The binder, a nanobody (VHH) of 116 residues, covers a largely helical face of the bacterial 50S ribosomal protein L29. This surface mixes long, charged side chains with exposed leucines and small polar residues, and it extends to the target's C-terminus. All structures and outcomes described here are model predictions, and none comes from an experiment.

Target sequence: MADLKIKDITKLETWNIKELRKLRMTINNRINEFENSSKQKELAKSNPLQNKNLDELKEILEKVLKAERELTTQNR

Starting binder sequence: QLQLVESGGGLVQAGGSLRLSCTASGSIREMGWFRQGPGKEREFVAYIYIPRGLTYYADSVKGRFTISRDNAKNTLYLQMNSLKSEDTAVYYCAAESVRNSDPYVWGKGTRVTVSS

Here is the predicted structure of the unmutated complex.
């Protein structure tokens, strides 16, 4: 499993499609935790999603989806 | 396996409206619209991420185009209002299957011509 903790999530345009898909699924799972549980798993402090609240996670998800679409647009 | 069928393209006057449809043959996770104008590179238009119901639009179409979905018909719509000549393009539907890690399966395209 690729380790996301050293990638800079403010620079998603530099990520490849596999990394973006993995981040998308990780964010979606984290959002599900917030929406469906009173407890959330503690994340390592190197995890790019550490200390992100639900609104921030949704914003990052939108940026990831946009980055995936831009790669898809180029690679028809 | 996954197949997409677009429809709804045609000739319309500037300021007019048109609705495009895209019907998928199977379960999809995400779906979007792209377009390629004459002599231009393909560009993103609008997108929906189905698990979260998230939509987003290219800046050039915000406020004029609306993406929507009919769950019962497995169909995605693009409502295009206040059309401009620069919206002239072949419009493509593309989707990601729930079973497929590839980015998208592409439709054949439907042509939209906006006359001034």
């Amino acid at each position: 499993m690729a380790d996301l903790k050293i990638k800079d999530i403010t620079k998603l345009e530099t990520w490849n499609i596999k990394e973006l898909r993995k981040l998308r699924m990780t964010i979606n799972n984290r959002i599900n935790e917030f929406e469906n549980s009173s407890k959330q798993k503690e994340l390592a402090k190197s995890n790019p999603l550490q200390n992100k609240n639900l609104d921030e996670l949704k914003e990052i998800l939108e940026k990831v989806l946009k980055a995936e679409r831009e790669l898809t647009t180029q690679n028809r | 396996q996954l197949q997409l069928v677009e429809s709804g393209g045609g000739l319309v006057q500037a300021g007019g409206s048109l609705r495009l449809s895209c019907t998928a043959s199977g379960s999809i996770r995400e779906m979007g619209w792209f377009r390629q104008g004459p002599g231009k590179e393909r560009e993103f238009v609008a997108y929906i991420y189905i698990p979260r119901g998230l939509t987003y639009y290219a800046d050039s179409v915000k406020g004029r185009f609306t993406i929507s979905r009919d769950n019962a018909k497995n169909t995605l719509y693009l409502q295009m209002n206040s059309l401009k000549s620069e919206d002239t393009a072949v419009y493509y539907c593309a989707a990601e299957s729930v079973r497929n890690s590839d980015p998208y399966v592409w439709g054949k395209g439907t042509r939209v011509t906006v006359s001034s």

Residues are numbered sequentially along each chain, without an antibody numbering scheme. Each trial mutates the best design so far and is judged against it, and mutations are carried forward only when they improve on it.

## Trial 1: S101W

S101W replaces a serine whose contacts are unknown, since the starting design cannot be placed reliably on the target. The predicted effect is to improve binding, and the mutation is kept. W101 lies against target R21 and M25, and its backbone hydrogen-bonds to R21. The broad indole ring probably helps by covering the nonpolar parts of these side chains.

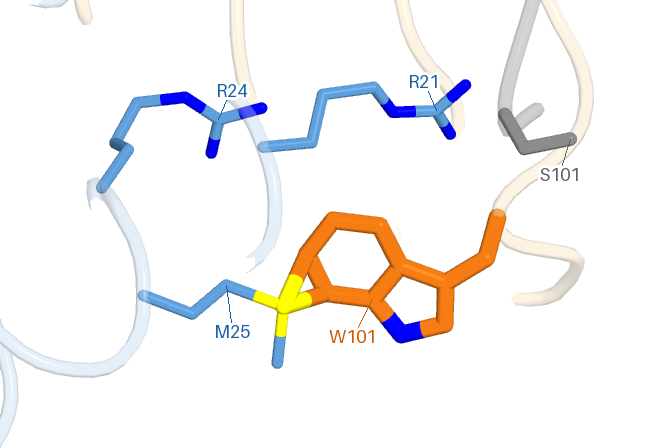
S101W with target R21, R24 and M25, showing the old side chain in gray, the new one in orange and the target's residues in blue. Here and below, any dashes link polar atoms that lie close in one sampled model; a bond that most other predictions lack is treated as absent in the text.

## Trial 2: E96D

E96D shortens a glutamate that rests on target R21 and forms salt bridges with R21 and R24. The model says this greatly weakens the interface. No dependable binding geometry remains, perhaps because aspartate keeps the charge but lacks the reach to hold both arginines.

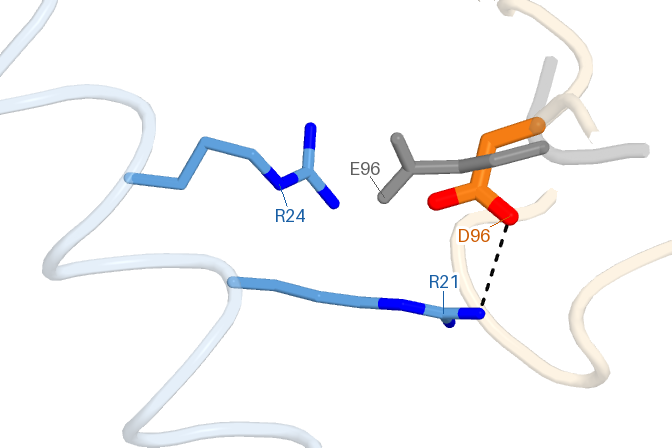
E96D beside target R21 and R24.

## Trial 3: Y104D

Y104D puts a small acid in place of a tyrosine that lies against target T72. If it were made, binding would be expected to suffer severely. The variant's placement is uncertain, which suggests that this particular design relies on the ring's contact.

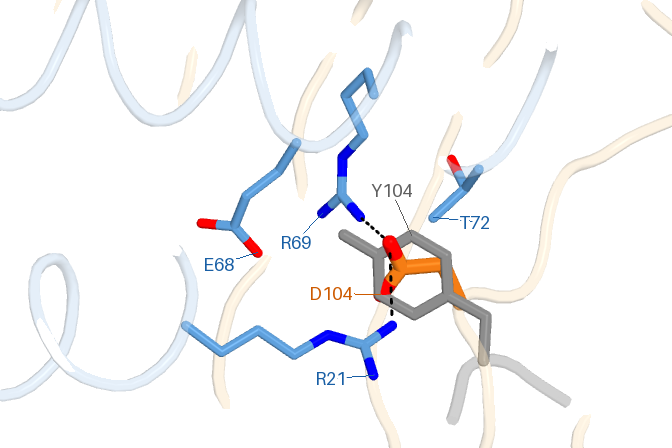
Y104D with target R21, E68, R69 and T72.

## Trial 4: Y49Q

Y49Q removes a ring nestled among target R24, L61 and L65. It deserves attention because it sharply impairs predicted binding. The binder no longer settles in a clear position, and flexible, polar glutamine is probably a poor substitute for a flat ring against leucines.

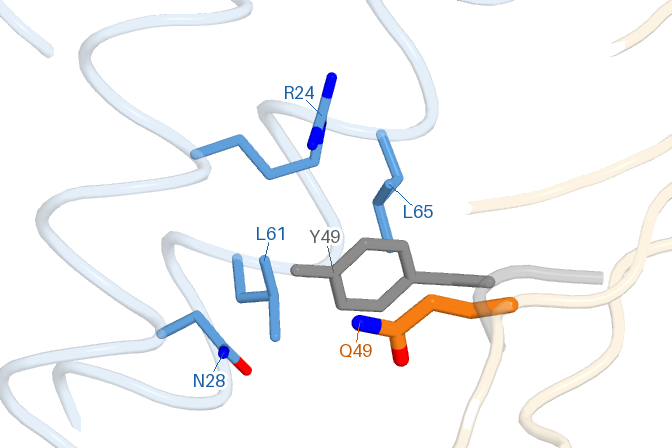
Y49Q overlaid on the earlier design's pose, with target R24, N28, L61 and L65.

## Trial 5: L54T

L54T exchanges a leucine that touches target L61 for a shorter, more polar residue. Its computed effect is a large reduction in binding. No convincing complex emerges, plausibly because threonine cannot maintain the hydrophobic contact between the leucines.

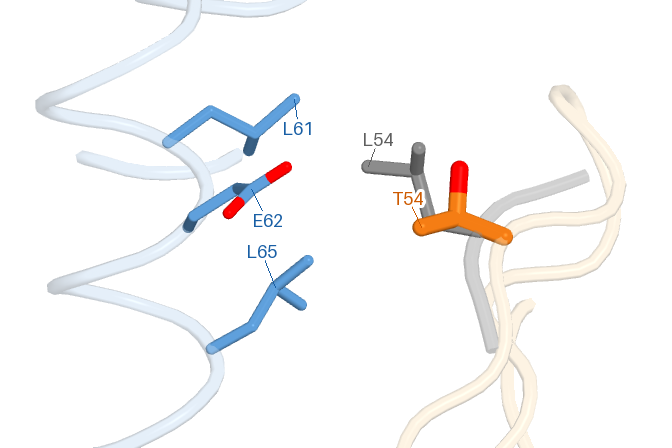
L54T overlaid on the earlier design's pose, with target L61, E62 and L65.

## Trial 6: E30V/Y56R/Y104R

E30V/Y56R/Y104R replaces a glutamate that pairs with target R24 near the like-charged E68, along with tyrosines resting on target R69 and T72, respectively. The model finds the interface much weaker and cannot place the binder with confidence. Added positive charge may suit this arginine-rich face poorly, but no single mutation can be blamed.

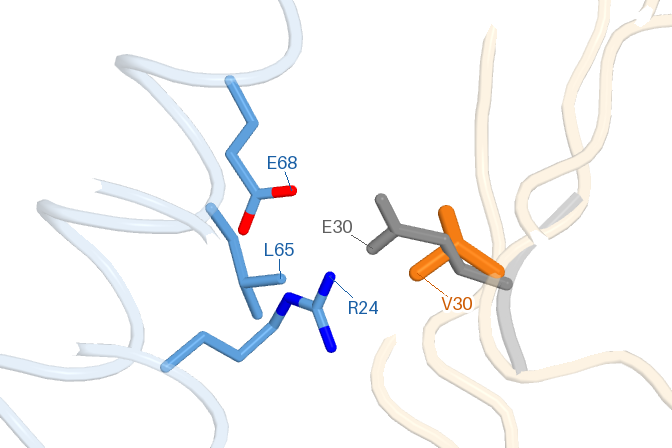
E30V overlaid on the earlier design's pose, with target R24, L65 and E68.

## Trial 7: E96P

E96P removes the carboxylate that bridges target R21 and R24 and constrains the binder's backbone. Were it made, binding is predicted to be compromised. The variant has no well-defined position, so the design as it stands may depend on those salt bridges.

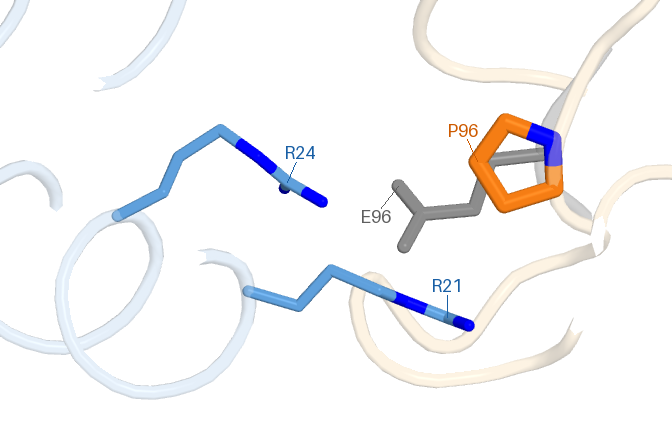
E96P overlaid on the earlier design's pose, with target R21 and R24.

## Trial 8: Y47W

Y47W enlarges a tyrosine that lies across target L65 and R69 and hydrogen-bonds to R69. It is notable because, although still aromatic, it badly impairs modelled binding. No reliable arrangement is found, possibly because the indole fits poorly and lacks tyrosine's hydroxyl.

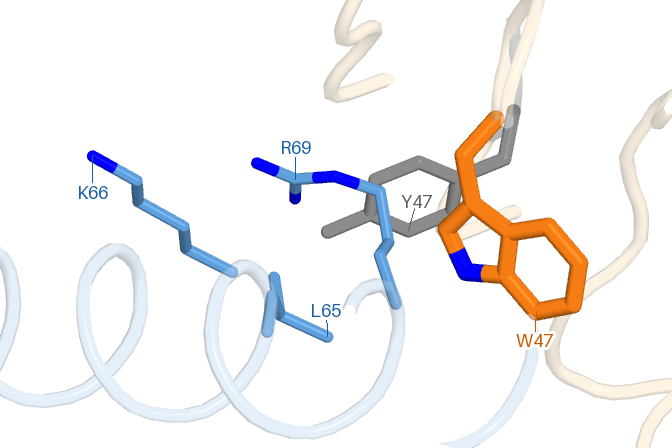
Y47W overlaid on the earlier design's pose, with target L65, K66 and R69.

## Trial 9: D102E

D102E lengthens an aspartate whose backbone hydrogen-bonds to target R21. The predicted result is a steep fall in binding, with no trustworthy placement. A backbone contact does not explain such sensitivity to the side chain.

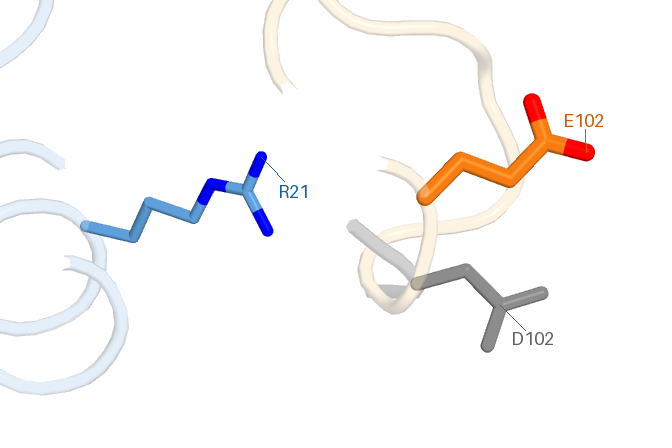
D102E beside target R21.

## Trial 10: Y49F/P51I/L54V

Y49F/P51I/L54V alters the tyrosine against target R24, L61 and L65, a proline that grazes target N28, and the leucine on target L61. According to the model, the interface weakens greatly, and the binding geometry becomes unclear. The missing hydroxyl, a freer loop or the shorter hydrophobic side chain could each contribute, and their effects cannot be separated.

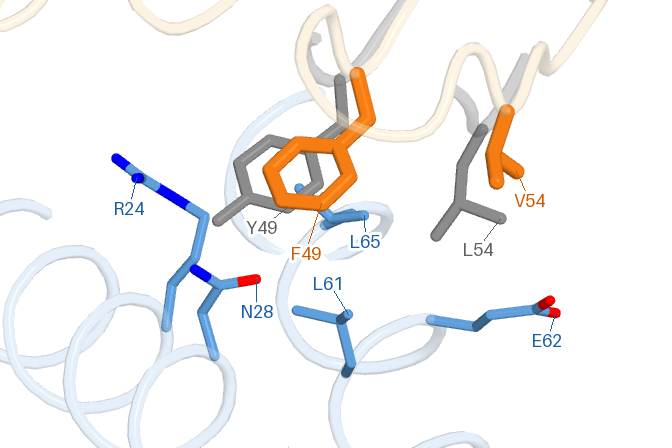
Y49F and L54V overlaid on the earlier design's pose, with target R24, N28, L61, E62 and L65.

## Trial 11: Y49W

Y49W puts a larger ring where tyrosine meets target R24, L61 and L65. If it were introduced, much poorer binding would be expected. The variant finds no secure position, suggesting that shape matters here as well as aromatic character.

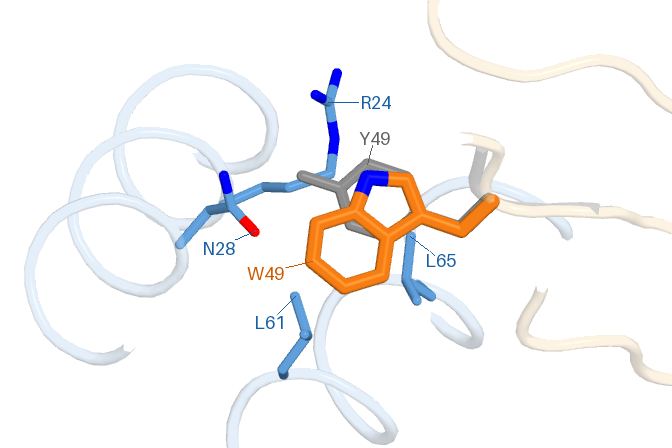
Y49W overlaid on the earlier design's pose, with target R24, N28, L61 and L65.

## Trial 12: P51Y

P51Y replaces the proline that only brushes target N28. It is of interest because it strongly impairs predicted binding, leaving the complex poorly defined. So slight a contact hardly accounts for this, though proline may shape the loop or tyrosine may be too bulky.

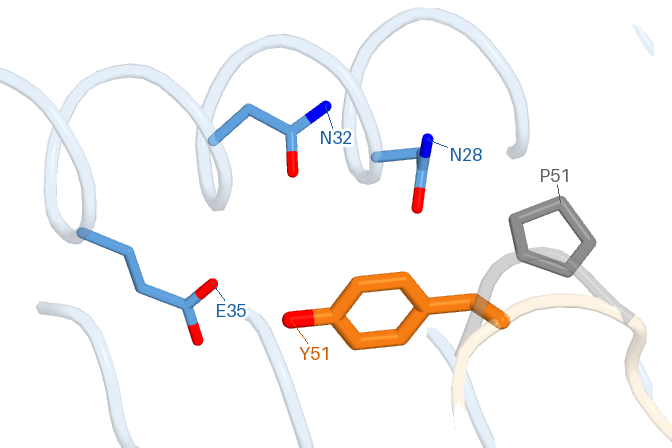
P51Y overlaid on the earlier design's pose, with target N28, N32 and E35.

## Trial 13: E30I

E30I substitutes a hydrophobic residue for the glutamate that forms a salt bridge with target R24 close to target E68. Its predicted effect is a large improvement in binding, and it joins S101W in the best design so far.

I30 rests against target R24. Elsewhere, binder Y49 gains a hydrogen bond to target N28, while binder R52 leaves target I31, N32 and L61 and comes near the like-charged K58. Relief of repulsion from E68, together with nonpolar contact along the arginine, probably outweighs the lost salt bridge.

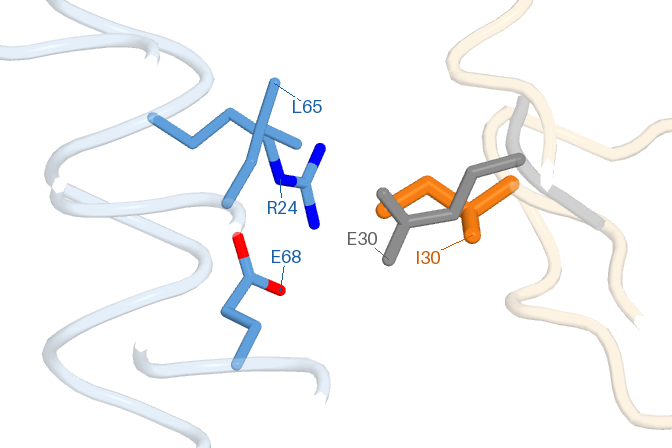
E30I with target R24, L65 and E68.

## Trial 14: Y49W

Y49W is now made alongside I30, where the tyrosine contacts target R24, N28, L61 and L65 and hydrogen-bonds to N28. The model reports a far weaker interface. W49 reaches target M25 but loses L61 and the hydrogen bond, while binder R52 gains contact with target N28 and a hydrogen bond to N32. These gains apparently cannot replace the fit of tyrosine.

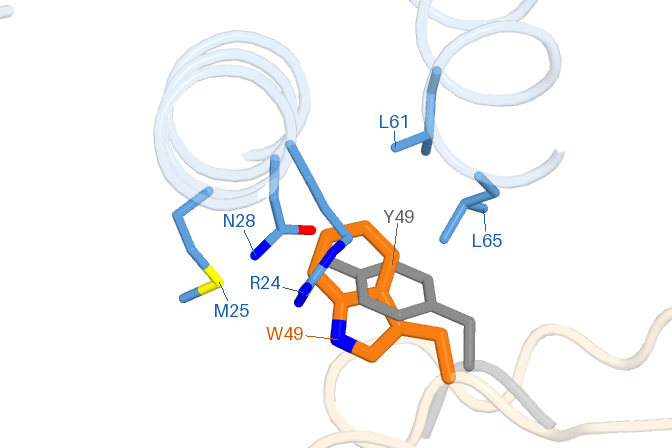
Y49W with target R24, M25, N28, L61 and L65.

## Trial 15: Y47I/V98A/D102K

Y47I/V98A/D102K changes the tyrosine on target L65 and R69, a valine with no lasting target contact, and the aspartate whose backbone bonds to target R21. With these mutations, binding would be expected to decline.

I47 only skims R69, A98 makes no regular contact, and K102 keeps the backbone bond. Binder Y56 loses its hydrogen bond to target E62, and binder R52 shifts from target K58 to I31 and N32. Lost aromatic packing is a plausible cause, although the trial does not isolate it.

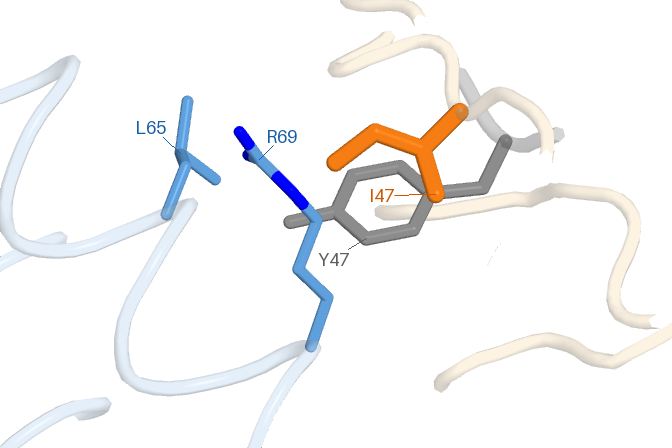
Y47I beside target L65 and R69.

## Trial 16: S97G/W101P/Y104D

S97G/W101P/Y104D replaces a serine without consistent target contact, the tryptophan that now touches target K22 and bonds through its backbone to R21, and the tyrosine on target T72. The combination merits a look because it improves predicted binding, and all three mutations are carried forward.

Neither G97 nor P101 steadily touches the target, but D104 forms a salt bridge with target R21 and a hydrogen bond to T72. Since Y104D alone fares badly in trial 3, its value seems to depend on context. I30 may secure the complex, or glycine and proline may reshape the loop, and no one mutation can take the credit.

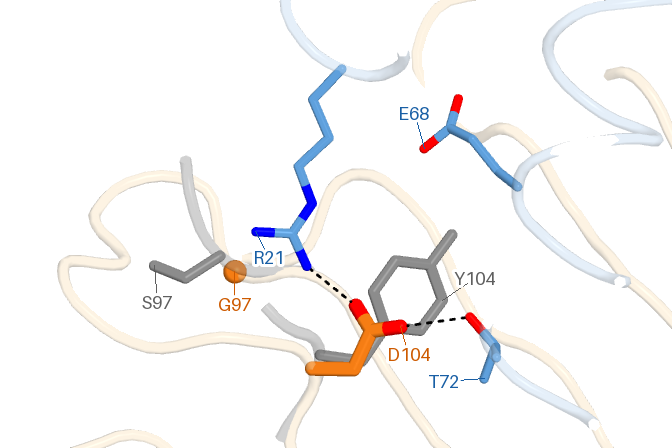
Y104D and S97G with target R21, E68 and T72.

## Trial 17: Y49N

Y49N puts a small amide in place of the ring that contacts target R24, L61 and L65 and hydrogen-bonds to N28. The computed effect is to reduce binding greatly, and no clear complex remains. Like glutamine, asparagine probably lacks the nonpolar surface this site favors.

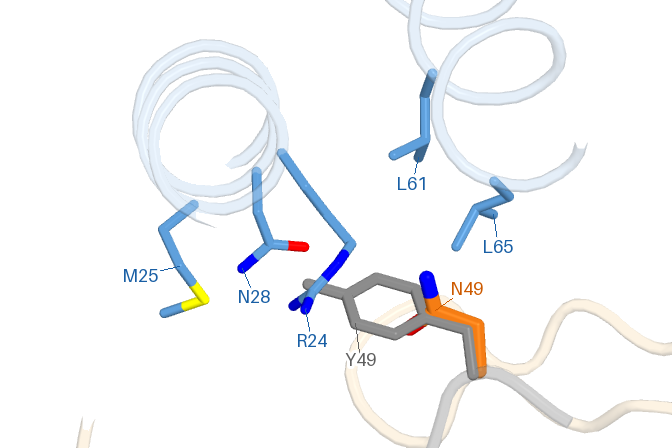
Y49N overlaid on the earlier design's pose, with target R24, M25, N28, L61 and L65.

## Trial 18: Y56R

Y56R replaces a tyrosine that lies along target E62, L65 and R69 and hydrogen-bonds to E62. The model indicates a severely weakened interface, with the binder's position unresolved. Arginine could in principle pair with E62, but loss of the ring and repulsion from R69 may dominate.

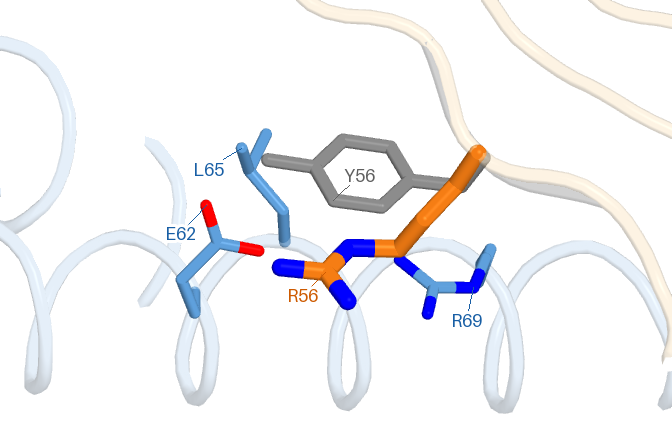
Y56R overlaid on the earlier design's pose, with target E62, L65 and R69.

## Trial 19: E96P

E96P again removes the glutamate that bridges target R21 and R24, which now also lies near target E68. It does essentially nothing to predicted binding, and E96 is retained. P96 still rests on R21 but makes no salt bridges. In contrast to trial 7, binder D104 now pairs with R21, which, with less repulsion from E68, may offset the loss.

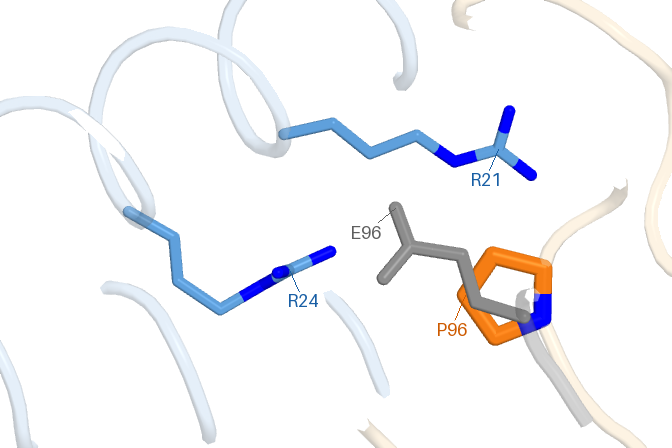
E96P beside target R21 and R24.

## The final design and what the target favors

The best design overall is that of trial 16. It differs from the start by E30I/S97G/S101P/Y104D and is predicted to bind far better, with a confidently modelled interface.

Final binder sequence: QLQLVESGGGLVQAGGSLRLSCTASGSIRIMGWFRQGPGKEREFVAYIYIPRGLTYYADSVKGRFTISRDNAKNTLYLQMNSLKSEDTAVYYCAAEGVRNPDPDVWGKGTRVTVSS

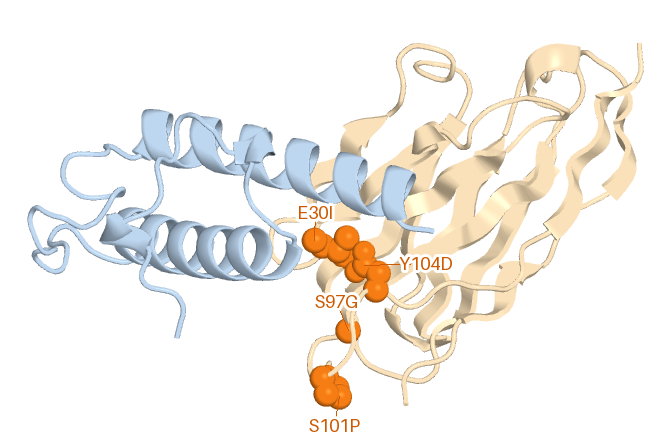
The whole final complex, with the target in pale blue, the binder in pale orange and the side chains that differ from the start as orange spheres.

The predictions favor tyrosines at binder positions 47, 49 and 56, which together cover target L61, L65 and R69. Y49 and Y56 also hydrogen-bond to target N28 and E62, respectively. Every variant that replaces one of these tyrosines fares worse, even with tryptophan, and the neighboring binder residues P51 and L54 are also best retained. Binder F34, R42, F44 and W106 extend the modelled interface over target R69, T72, T73 and R76, although no trial tests them.

Charge is favored selectively. At binder position 30, near both target R24 and E68, isoleucine is preferred to glutamate despite the salt bridge it gives up. Target R21 is met by binder E96 and D104, but D104 appears in an improved design only alongside I30, G97 and P101, and only in that setting does E96 appear dispensable. The predictions thus favor a binder that keeps its tyrosines on the leucine patch, offers an acid to target R21, and avoids both an acid at position 30 and an arginine at position 56.